# Designing a minibinder for a DUF1033 family protein

The target is a DUF1033 family protein from unclassified Sporosarcina; the sequence shown may be one domain of it.

Target sequence: MYEVVYMKADFEPWWMFEEWREYSVTSKTFTDSQSMQEHLQQLIEEMLPQFDYYEHRKGCFHAFWSDSEKHYCEGCEGDSQIYHGIIVLFNDRPNLS

Starting binder, a 75-residue minibinder and the first template: QSEKELKAMIRSIASLFDLLEESGVIDKSMSDEEIAASLSAAYEKATGIDPEKSEVYQSALVRLLDHMEKNPAFQ

Computed backbone of the complex, before any changes:
Amino acid sequence: MYEVVYMKADFEPWWMFEEWREYSVTSKTFTDSQSMQEHLQQLIEEMLPQFDYYEHRKGCFHAFWSDSEKHYCEGCEGDSQIYHGIIVLFNDRPNLS
Amino acid sequence: QSEKELKAMIRSIASLFDLLEESGVIDKSMSDEEIAASLSAAYEKATGIDPEKSEVYQSALVRLLDHMEKNPAFQ
Repeated sequence: MYEVVYMKADFEPWWMFEEWREYSVTSKTFTDSQSMQEHLQQLIEEMLPQFDYYEHRKGCFHAFWSDSEKHYCEGCEGDSQIYHGIIVLFNDRPNLS
Repeated sequence: QSEKELKAMIRSIASLFDLLEESGVIDKSMSDEEIAASLSAAYEKATGIDPEKSEVYQSALVRLLDHMEKNPAFQ
């Protein structure tokens, strides 16, 4: 069972801090890899023109961000970078490649 | 130190780590001690705060390094 999670957080998706699912905005599940990959590719293509930067890691983590999208962080006494992230999971684990 | 403050610091240090790794200051051949020194130097430069005098920074640094050691994404 594959899952593609779109999230929005003040950390990159590959960090997967303990409460990372609290930042999930949407998710979609798939029984087969090809349907998952088609959805993932469509989502990446949609997001690429919306953001200034893109980075992917380990085949399953995708981060999109722009310098202009930041949030004030009281604990840091400054602005935190906002990341739009995609995580691809297989059986509730990162789909590492 | 509140748990919220600690979590915010952990995320801030994580972003700093990513920046240093992208620029080549940190790489995977470095020991935890070398990584900690690089992060602490960059933190002091960015904030003006002495990392040795910040209990929240020191606690967050330890937590971040432990998290990286256990996280398959950093294996």

Every structure here is a model, and every binding outcome is a prediction computed from modelled complexes of target and binder, not a measurement.

## Helix 1 beside the target's charged strands

Problem (trial 1): What happens when a binder acid that sits among target residues of both charges becomes a base? The substitutions are Ser2Thr + Asp18Lys. Binder Ser2, in a loop, has no steady target contact. Binder Asp18, on helix 1, lies against target Glu12 and Trp15, hydrogen-bonds to Trp15 and forms a salt bridge with target Arg57, but its negative charge is also close to that of Glu12.

Solution: Predicted affinity rises, and both substitutions are carried forward into the template. Lys18 now forms salt bridges with target Glu12 and Glu55, while Thr2 still touches nothing steadily. A likely reason is charge: a lysine attracts the acids that an aspartate would repel. The two changes were not tested apart.

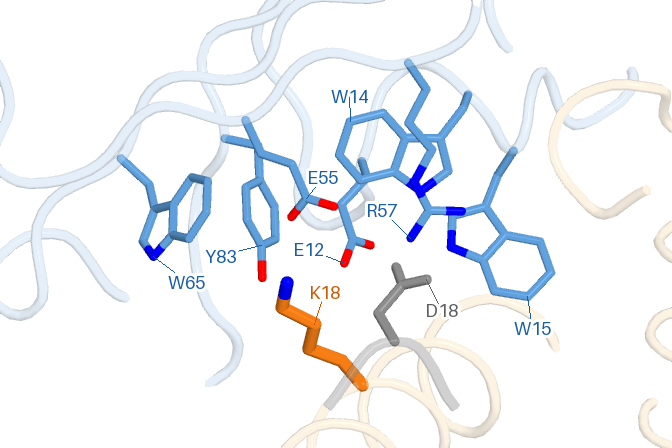
Close-up of Asp18Lys, with the old side chain in gray, the new one in orange and target residues Glu12, Trp14, Trp15, Glu55, Arg57, Trp65 and Tyr83 in blue. These views use one predicted model apiece and draw its polar contacts as dashes; the text counts only contacts that most of the models share.

## Helix 3 and the target's aromatic residues

Problem (trial 2): Can two nonpolar residues on helix 3 give way to a small polar one and a proline? The substitutions are Leu64Ser + Met68Pro. Binder Leu64 rests against target Trp15 and Phe17, and binder Met68 against Trp15.

Solution: Computed binding goes down sharply, and the template stays as it was. The model settles on no trustworthy placement for the variant, so its contacts cannot be read. The probable cost is nonpolar surface: serine is too small and polar to cover target Trp15 and Phe17 as leucine does. Proline, which fits poorly inside a helix, may add to the damage.

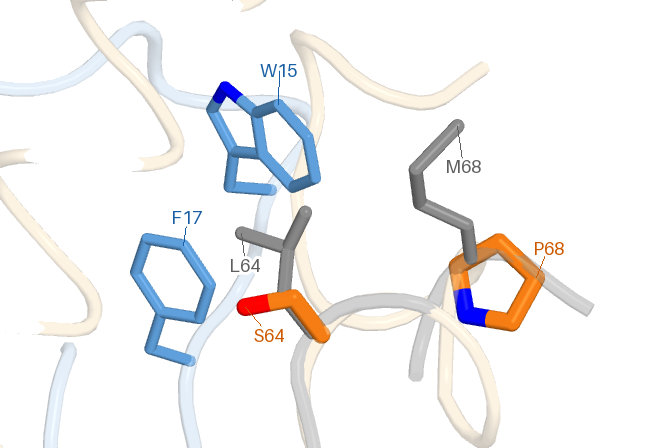
Close-up of Leu64Ser + Met68Pro, the variant laid onto the earlier design's pose, with target Trp15 and Phe17.

## Helix 2 and the rim of the interface

Problem (trial 3): Does a lysine near a target acid matter, and is there room for a larger nonpolar residue on helix 2? The substitutions are Lys7Asn + Ala46Ile. Binder Lys7, on helix 1, lies against target Glu19. Binder Ala46 only grazes target Cys76 and Glu77.

Solution: Predicted affinity falls, and neither substitution is kept. Asn7 still lies against Glu19, while Ile46 has no lasting contact with the target. One plausible reason is that asparagine has no positive charge to offer Glu19, but the pair leaves the blame undivided.

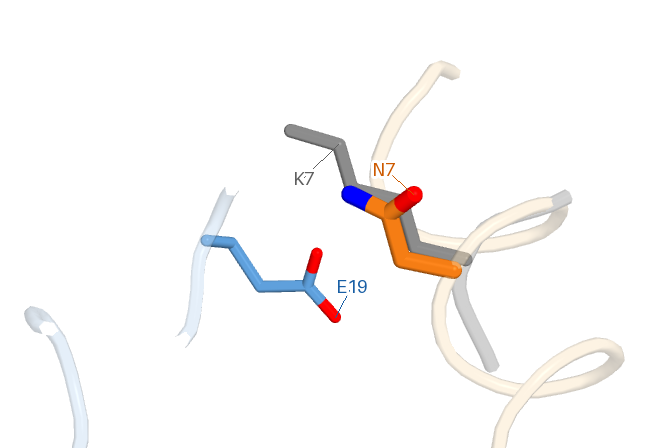
Close-up of Lys7Asn, with target Glu19.

Problem (trial 4): What if helix 2 loses an aromatic residue at one position and gains one at another? The substitutions are Tyr43Ala + Ala46Trp. Binder Tyr43 makes only a slight contact with target Gly75, and Ala46 an equally slight one with Cys76 and Glu77.

Solution: There is a steep drop in computed binding, so the template is unchanged. No reliable pose emerges for the variant. Contacts this slight do not explain so large a loss, and the trial does not show which substitution is responsible.

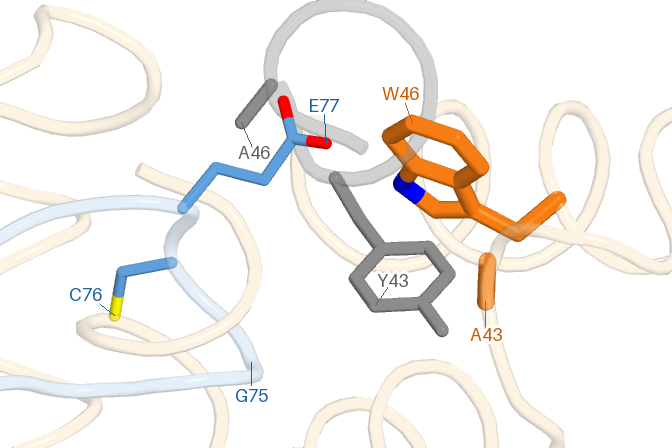
Close-up of Ala46Trp + Tyr43Ala, the variant laid onto the earlier design's pose, with target Gly75, Cys76 and Glu77.

Problem (trial 5): Can a nonpolar side chain stand in for a hydrogen-bonding one near the binder's C-terminus? The substitutions are Ala46Leu + Asn71Met. Ala46 again has only its faint contact with target Cys76 and Glu77. The side chain of binder Asn71, in a loop, hydrogen-bonds to the backbone of target Trp14 and Trp15.

Solution: Predicted affinity holds about level, and the template stays. Leu46 finds no steady partner, and Met71 skims target Trp14, Trp15 and Met16 without the hydrogen bonds. Elsewhere, Lys7 loses its contact with target Glu19, and Arg11 its hydrogen bond to target Tyr23. The contacts do not explain why these losses cost so little.

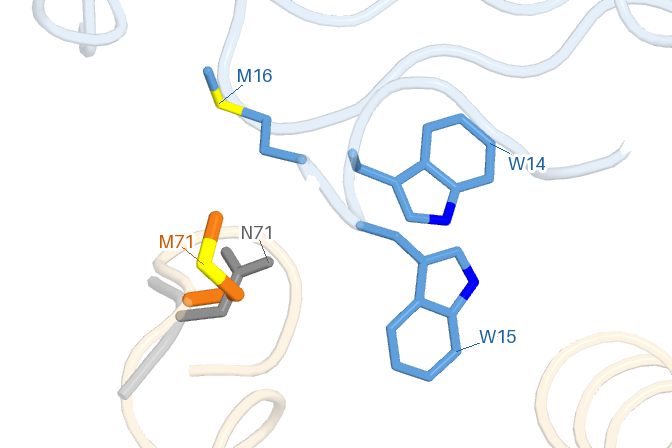
Close-up of Asn71Met, with target Trp14, Trp15 and Met16.

## The C-terminal loop and the outer positions

Problem (trial 6): Do residues that never meet the target affect the outcome? The substitutions are Lys28Ala, in a loop, + Glu55Asp, on helix 3. Neither binder residue has a steady target contact.

Solution: Computed binding goes up, and both substitutions join the template. Ala28 and Asp55 touch the target no more than their predecessors did, so the interface offers no explanation. The gain belongs to the pair.

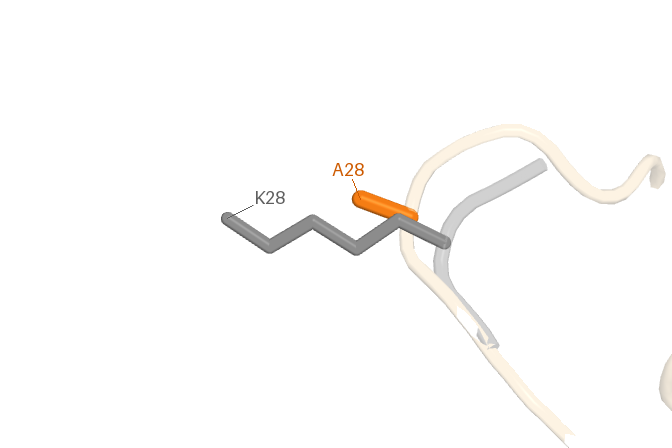
Close-up of Lys28Ala, where no target residue is close enough to be drawn.

Problem (trial 7): Would a large aromatic side chain suit position 71, beside the target's tryptophans? The substitutions are Lys7Thr + Asn71Trp. Binder Lys7 lies against target Glu19, and Asn71 hydrogen-bonds to the backbone of target Trp14 and Trp15.

Solution: Predicted affinity falls a long way, and the template is retained. The variant has no dependable pose, so its new contacts are unknown. Size is a reasonable suspect, since tryptophan is far bulkier than asparagine, though the loss of the charge on Lys7 could contribute too.

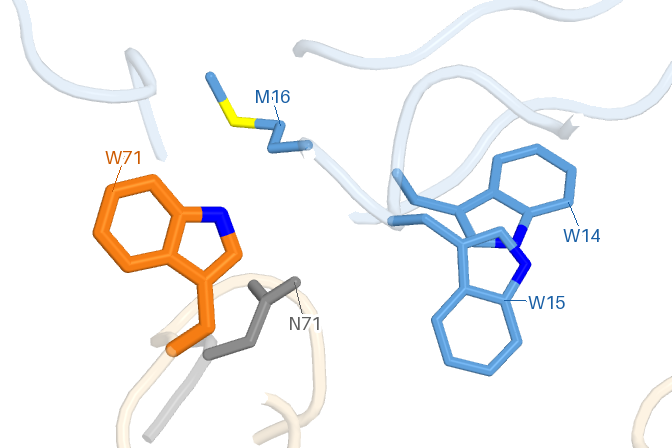
Close-up of Asn71Trp, with target Trp14, Trp15 and Met16.

Problem (trial 8): Can two polar residues on helix 1 be trimmed to alanine? The substitutions are Lys4Ala + Ser15Ala. Binder Lys4 has no steady target contact, and Ser15 no more than brushes target Asp10.

Solution: Both substitutions are carried forward, because computed binding goes up. Neither alanine makes a steady contact with the target. Even the slight touch on Asp10 is gone, so the contacts do not account for the improvement.

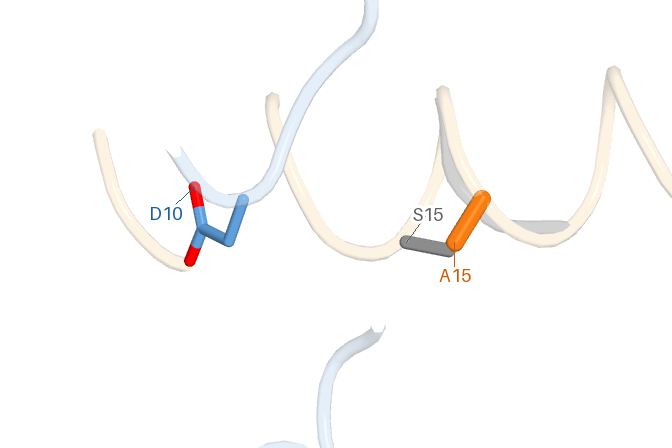
Close-up of Ser15Ala, with target Asp10.

Problem (trial 9): Is a larger aromatic residue welcome on helix 1, together with a new negative charge at the C-terminus? The substitutions are Phe17Trp + Gln75Glu. Binder Phe17 rests against target Trp15. Binder Gln75 uses its backbone, not its side chain, to hydrogen-bond to target Lys58.

Solution: The template survives, as predicted affinity falls heavily for the variant. Its pose is too uncertain to read. Tryptophan may simply be too big for the space beside target Trp15, but the trial does not separate it from the change at position 75.

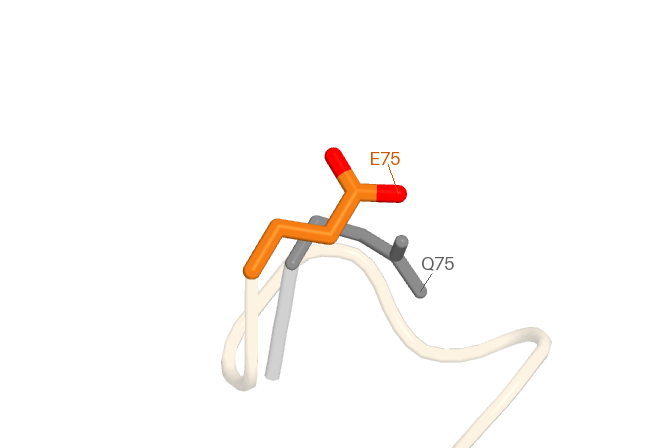
Close-up of Gln75Glu, where no target residue is close enough to be drawn.

Problem (trial 10): Can a polar residue replace the aromatic one in the C-terminal loop? The substitutions are Ser12Gly + Phe74Gln. Binder Ser12, on helix 1, just reaches target Cys76, whereas binder Phe74 lies against target Trp14 and Trp15.

Solution: Computed binding goes down by a large margin, and nothing is carried forward. Again the model cannot place the variant with confidence. The likelier cost is at position 74, where glutamine lacks the aromatic, nonpolar surface that phenylalanine offers two tryptophans. Ser12Gly was not tested alone.

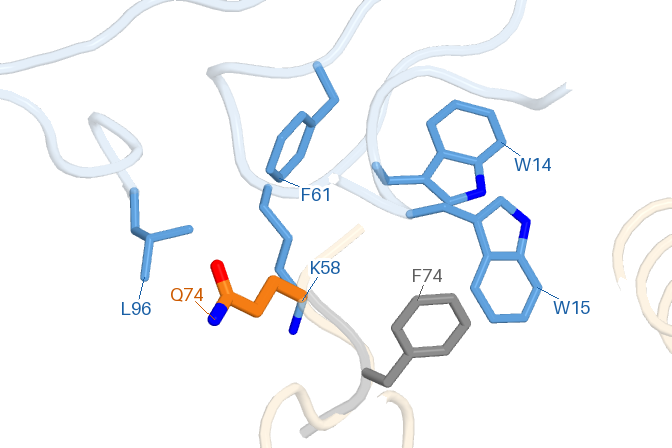
Close-up of Phe74Gln, the variant laid onto the earlier design's pose, with target Trp14, Trp15, Lys58, Phe61 and Leu96.

Problem (trial 11): On helix 3, can histidine be exchanged for a nonpolar residue while its neighbor changes shape? The substitutions are His67Met + Met68Leu. The side chain of binder His67 hydrogen-bonds to the backbone of target Trp15 and Met16, and also lies against Trp15 and Phe17. Binder Met68 covers part of Trp15.

Solution: A large fall in predicted affinity leaves the template in place. Met67 keeps contact with target Phe17 only, while Leu68 still meets Trp15. Binder Glu21 loses its salt bridge with target Arg57, and binder Leu64 its contact with Phe17. The missing hydrogen bonds are a probable reason, since methionine's side chain is a poor substitute for histidine's in that role.

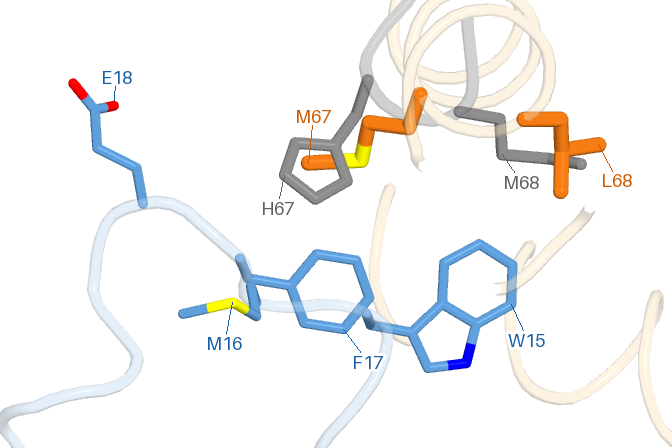
Close-up of His67Met + Met68Leu, with target Trp15, Met16, Phe17 and Glu18.

Problem (trial 12): What follows when a nonpolar residue becomes charged and a serine becomes glycine, both out of the target's reach? The substitutions are Leu19Glu, on helix 1, + Ser38Gly, on helix 2. Neither binder residue has a steady target contact.

Solution: Computed binding goes up, and the template takes on both. Glu19 and Gly38 of the binder remain without target partners, so the interface does not explain the gain, nor can it be assigned to one of them.

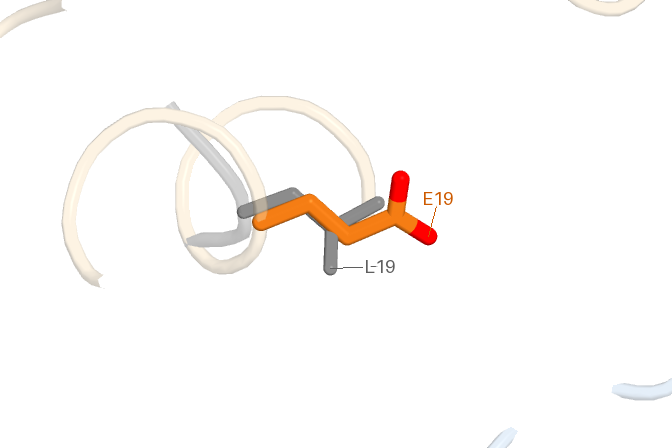
Close-up of Leu19Glu, where no target residue is close enough to be drawn.

## The middle of helices 1 and 3

Problem (trial 13): Could nonpolar contact replace polar contact at positions 18 and 71 together? The substitutions are Lys18Leu + Asn71Phe. Binder Lys18 forms a salt bridge with target Glu12 and lies along target Trp65 and Tyr83. Asn71 hydrogen-bonds to the backbone of target Trp14 and Trp15.

Solution: Predicted affinity falls far below the template's, and the template stands. Leu18 turns to target Trp15, and Phe71 meets Met16. The backbone hydrogen bond from binder Gln75 to target Lys58 disappears as well. A sensible reading is that leucine cannot answer the charge of Glu12, though Phe71 may share the blame.

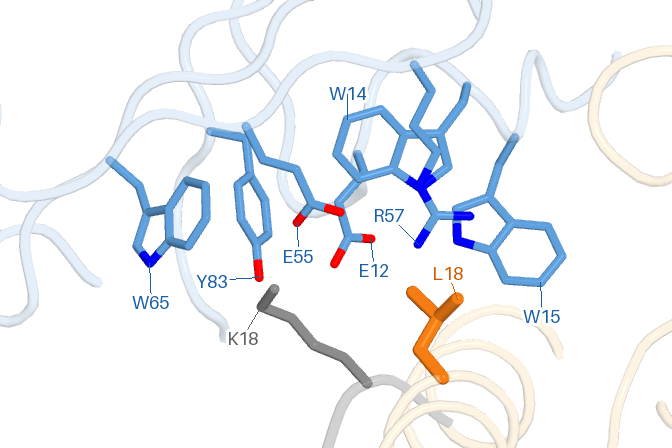
Close-up of Lys18Leu, with target Glu12, Trp14, Trp15, Glu55, Arg57, Trp65 and Tyr83.

Problem (trial 14): What if the positive charge on helix 1 moves one position along? The substitutions are Arg11Met + Ser12Arg. Binder Arg11 forms salt bridges with target Asp10 and Glu19 and lies against Phe11 and Phe17. Ser12 has only a marginal contact with target Cys76.

Solution: Neither substitution is kept, for computed binding goes down severely. Met11 still covers target Phe11 and Phe17, but both salt bridges are gone, and Arg12 gains nothing beyond the same marginal contact with Cys76. The loss of charge pairing at position 11 is the likely reason.

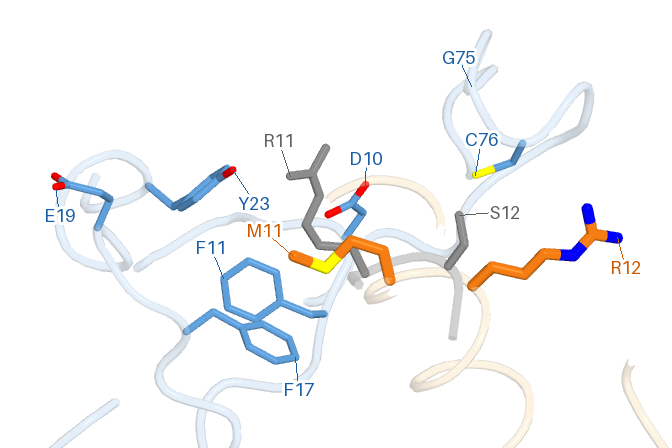
Close-up of Arg11Met + Ser12Arg, with target Asp10, Phe11, Phe17, Glu19, Tyr23, Gly75 and Cys76.

Problem (trial 15): Can an acid take the place of the aromatic residue at position 17? The substitutions are Ser12His + Phe17Asp. Ser12 scarcely meets target Cys76, and binder Phe17 rests against target Trp15.

Solution: Predicted affinity falls steeply, and the template does not change. The variant lacks a credible pose. Aspartate is small and charged, so it probably cannot supply the nonpolar contact that target Trp15 receives from phenylalanine. Ser12His remains a possible contributor.

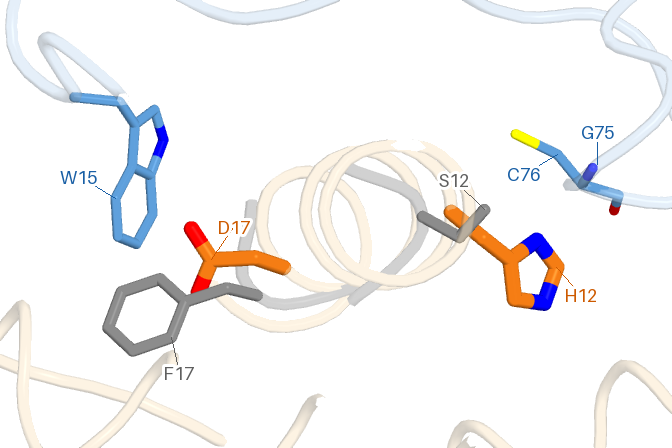
Close-up of Phe17Asp + Ser12His, the variant laid onto the earlier design's pose, with target Trp15, Gly75 and Cys76.

Problem (trial 16): How does helix 1 respond to a larger nonpolar residue at position 14 and a hydroxyl-bearing ring at position 17? The substitutions are Ala14Leu + Phe17Tyr. Binder Ala14 touches target Trp15 and Phe17, and binder Phe17 touches Trp15.

Solution: Computed binding goes up, and both substitutions enter the template. Leu14 and Tyr17 meet the same target residues as before. Nearby, binder Lys7 gains a hydrogen bond to target Tyr23, though binder Pro72 loses its contact with Leu96. Leucine probably gives Trp15 and Phe17 more nonpolar surface, while tyrosine keeps an aromatic ring on Trp15; their shares are not separated.

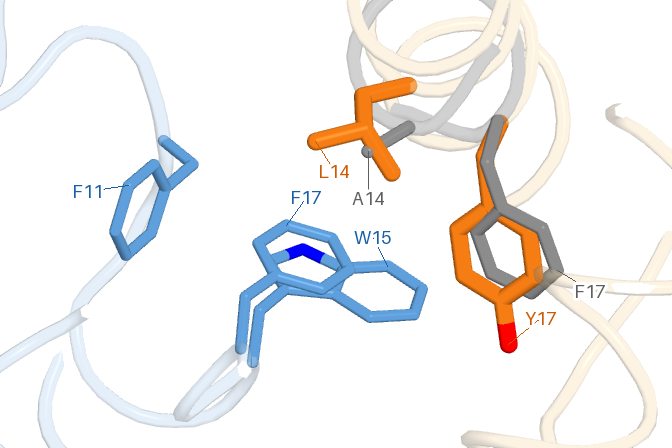
Close-up of Ala14Leu + Phe17Tyr, with target Phe11, Trp15 and Phe17.

Problem (trial 17): Is one base as good as another at position 18, and one large nonpolar residue as good as another at position 64? The substitutions are Lys18Arg + Leu64Phe. Lys18 forms salt bridges with target Glu12 and Glu55 and lies along Trp65 and Tyr83. Leu64 covers target Trp15 and Phe17.

Solution: Predicted affinity falls greatly, so the template is kept. Arg18 holds Glu12 and adds hydrogen bonds to Tyr83 and to the backbone of Asp10, but loses Glu55 and Trp65. Phe64 touches the same two residues as leucine did. The lost salt bridge may matter, yet the bulk of Phe64 cannot be ruled out.

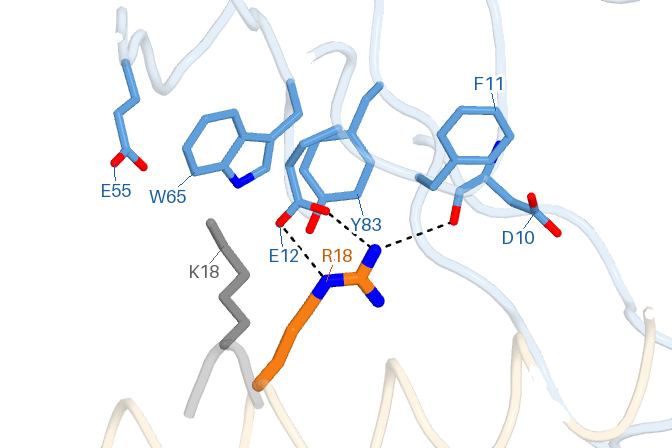
Close-up of Lys18Arg, with target Asp10, Phe11, Glu12, Glu55, Trp65 and Tyr83.

Problem (trial 18): Will a small polar residue do the work of histidine at position 67? The substitutions are His67Ser + Met68Leu. His67 hydrogen-bonds to the backbone of target Trp15 and lies against Phe17, while Met68 rests on Trp15.

Solution: Computed binding goes down drastically, and the template remains. No pose is firm enough to show new contacts. Serine is polar but small, so it probably cannot also cover target Phe17 as histidine does. Met68Leu may contribute.

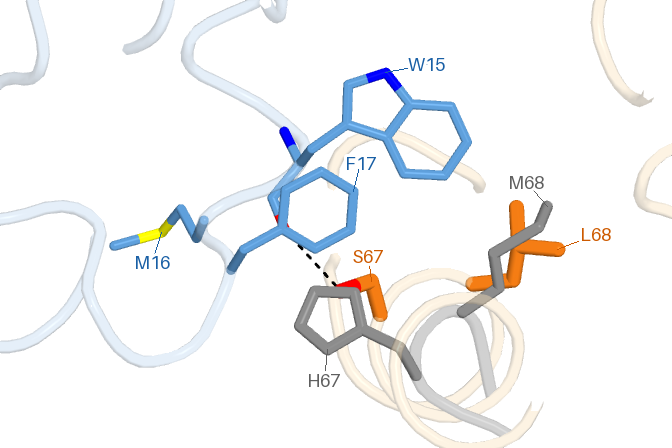
Close-up of His67Ser + Met68Leu, with target Trp15, Met16 and Phe17.

## The whole interface

The best design overall is the template set in trial 16, with computed binding far above that of the starting binder.

Final binder: QTEAELKAMIRSILALYKELEESGVIDASMSDEEIAAGLSAAYEKATGIDPEKSDVYQSALVRLLDHMEKNPAFQ

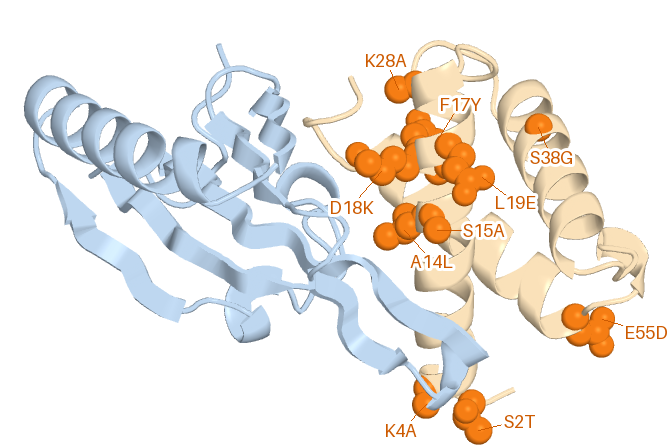
The whole final complex, with the target in pale blue, the binder in pale orange and the side chains that differ from the start as orange spheres.

What this target wants, as far as the predictions go, is a nonpolar and aromatic surface framed by well-placed positive charge. Target Trp14, Trp15 and Phe17 form the center. Against them the predictions favor leucine at binder positions 14 and 64, an aromatic ring of modest size at 17, methionine at 68 and phenylalanine at 74. Tryptophan or aspartate at 17 and glutamine at 74 appear only in variants that fare much worse.

Around that center, charge matters. Arg11 faces target Asp10 and Glu19, and Lys18 faces Glu12 and Glu55. Predictions favor keeping a base at both, with lysine ahead of arginine at 18, although arginine was tried only alongside Leu64Phe. Lys7 also seems worth keeping near Glu19 and Tyr23.

Position 67 seems to need a side chain that can both hydrogen-bond to the target backbone and cover Phe17; histidine does both. At 71, asparagine is a sound choice, but methionine came out about level, so its hydrogen bonds are not proven essential; the bulky aromatics there went with large losses. Enlarging Ala46 brought no gain in any pairing.

Finally, several gains came with substitutions that make no steady target contact. Such positions are worth exploring, but the contacts offer no rule for choosing their residues. Because substitutions were tried in pairs, most of these lessons remain inferences about one partner in a pair.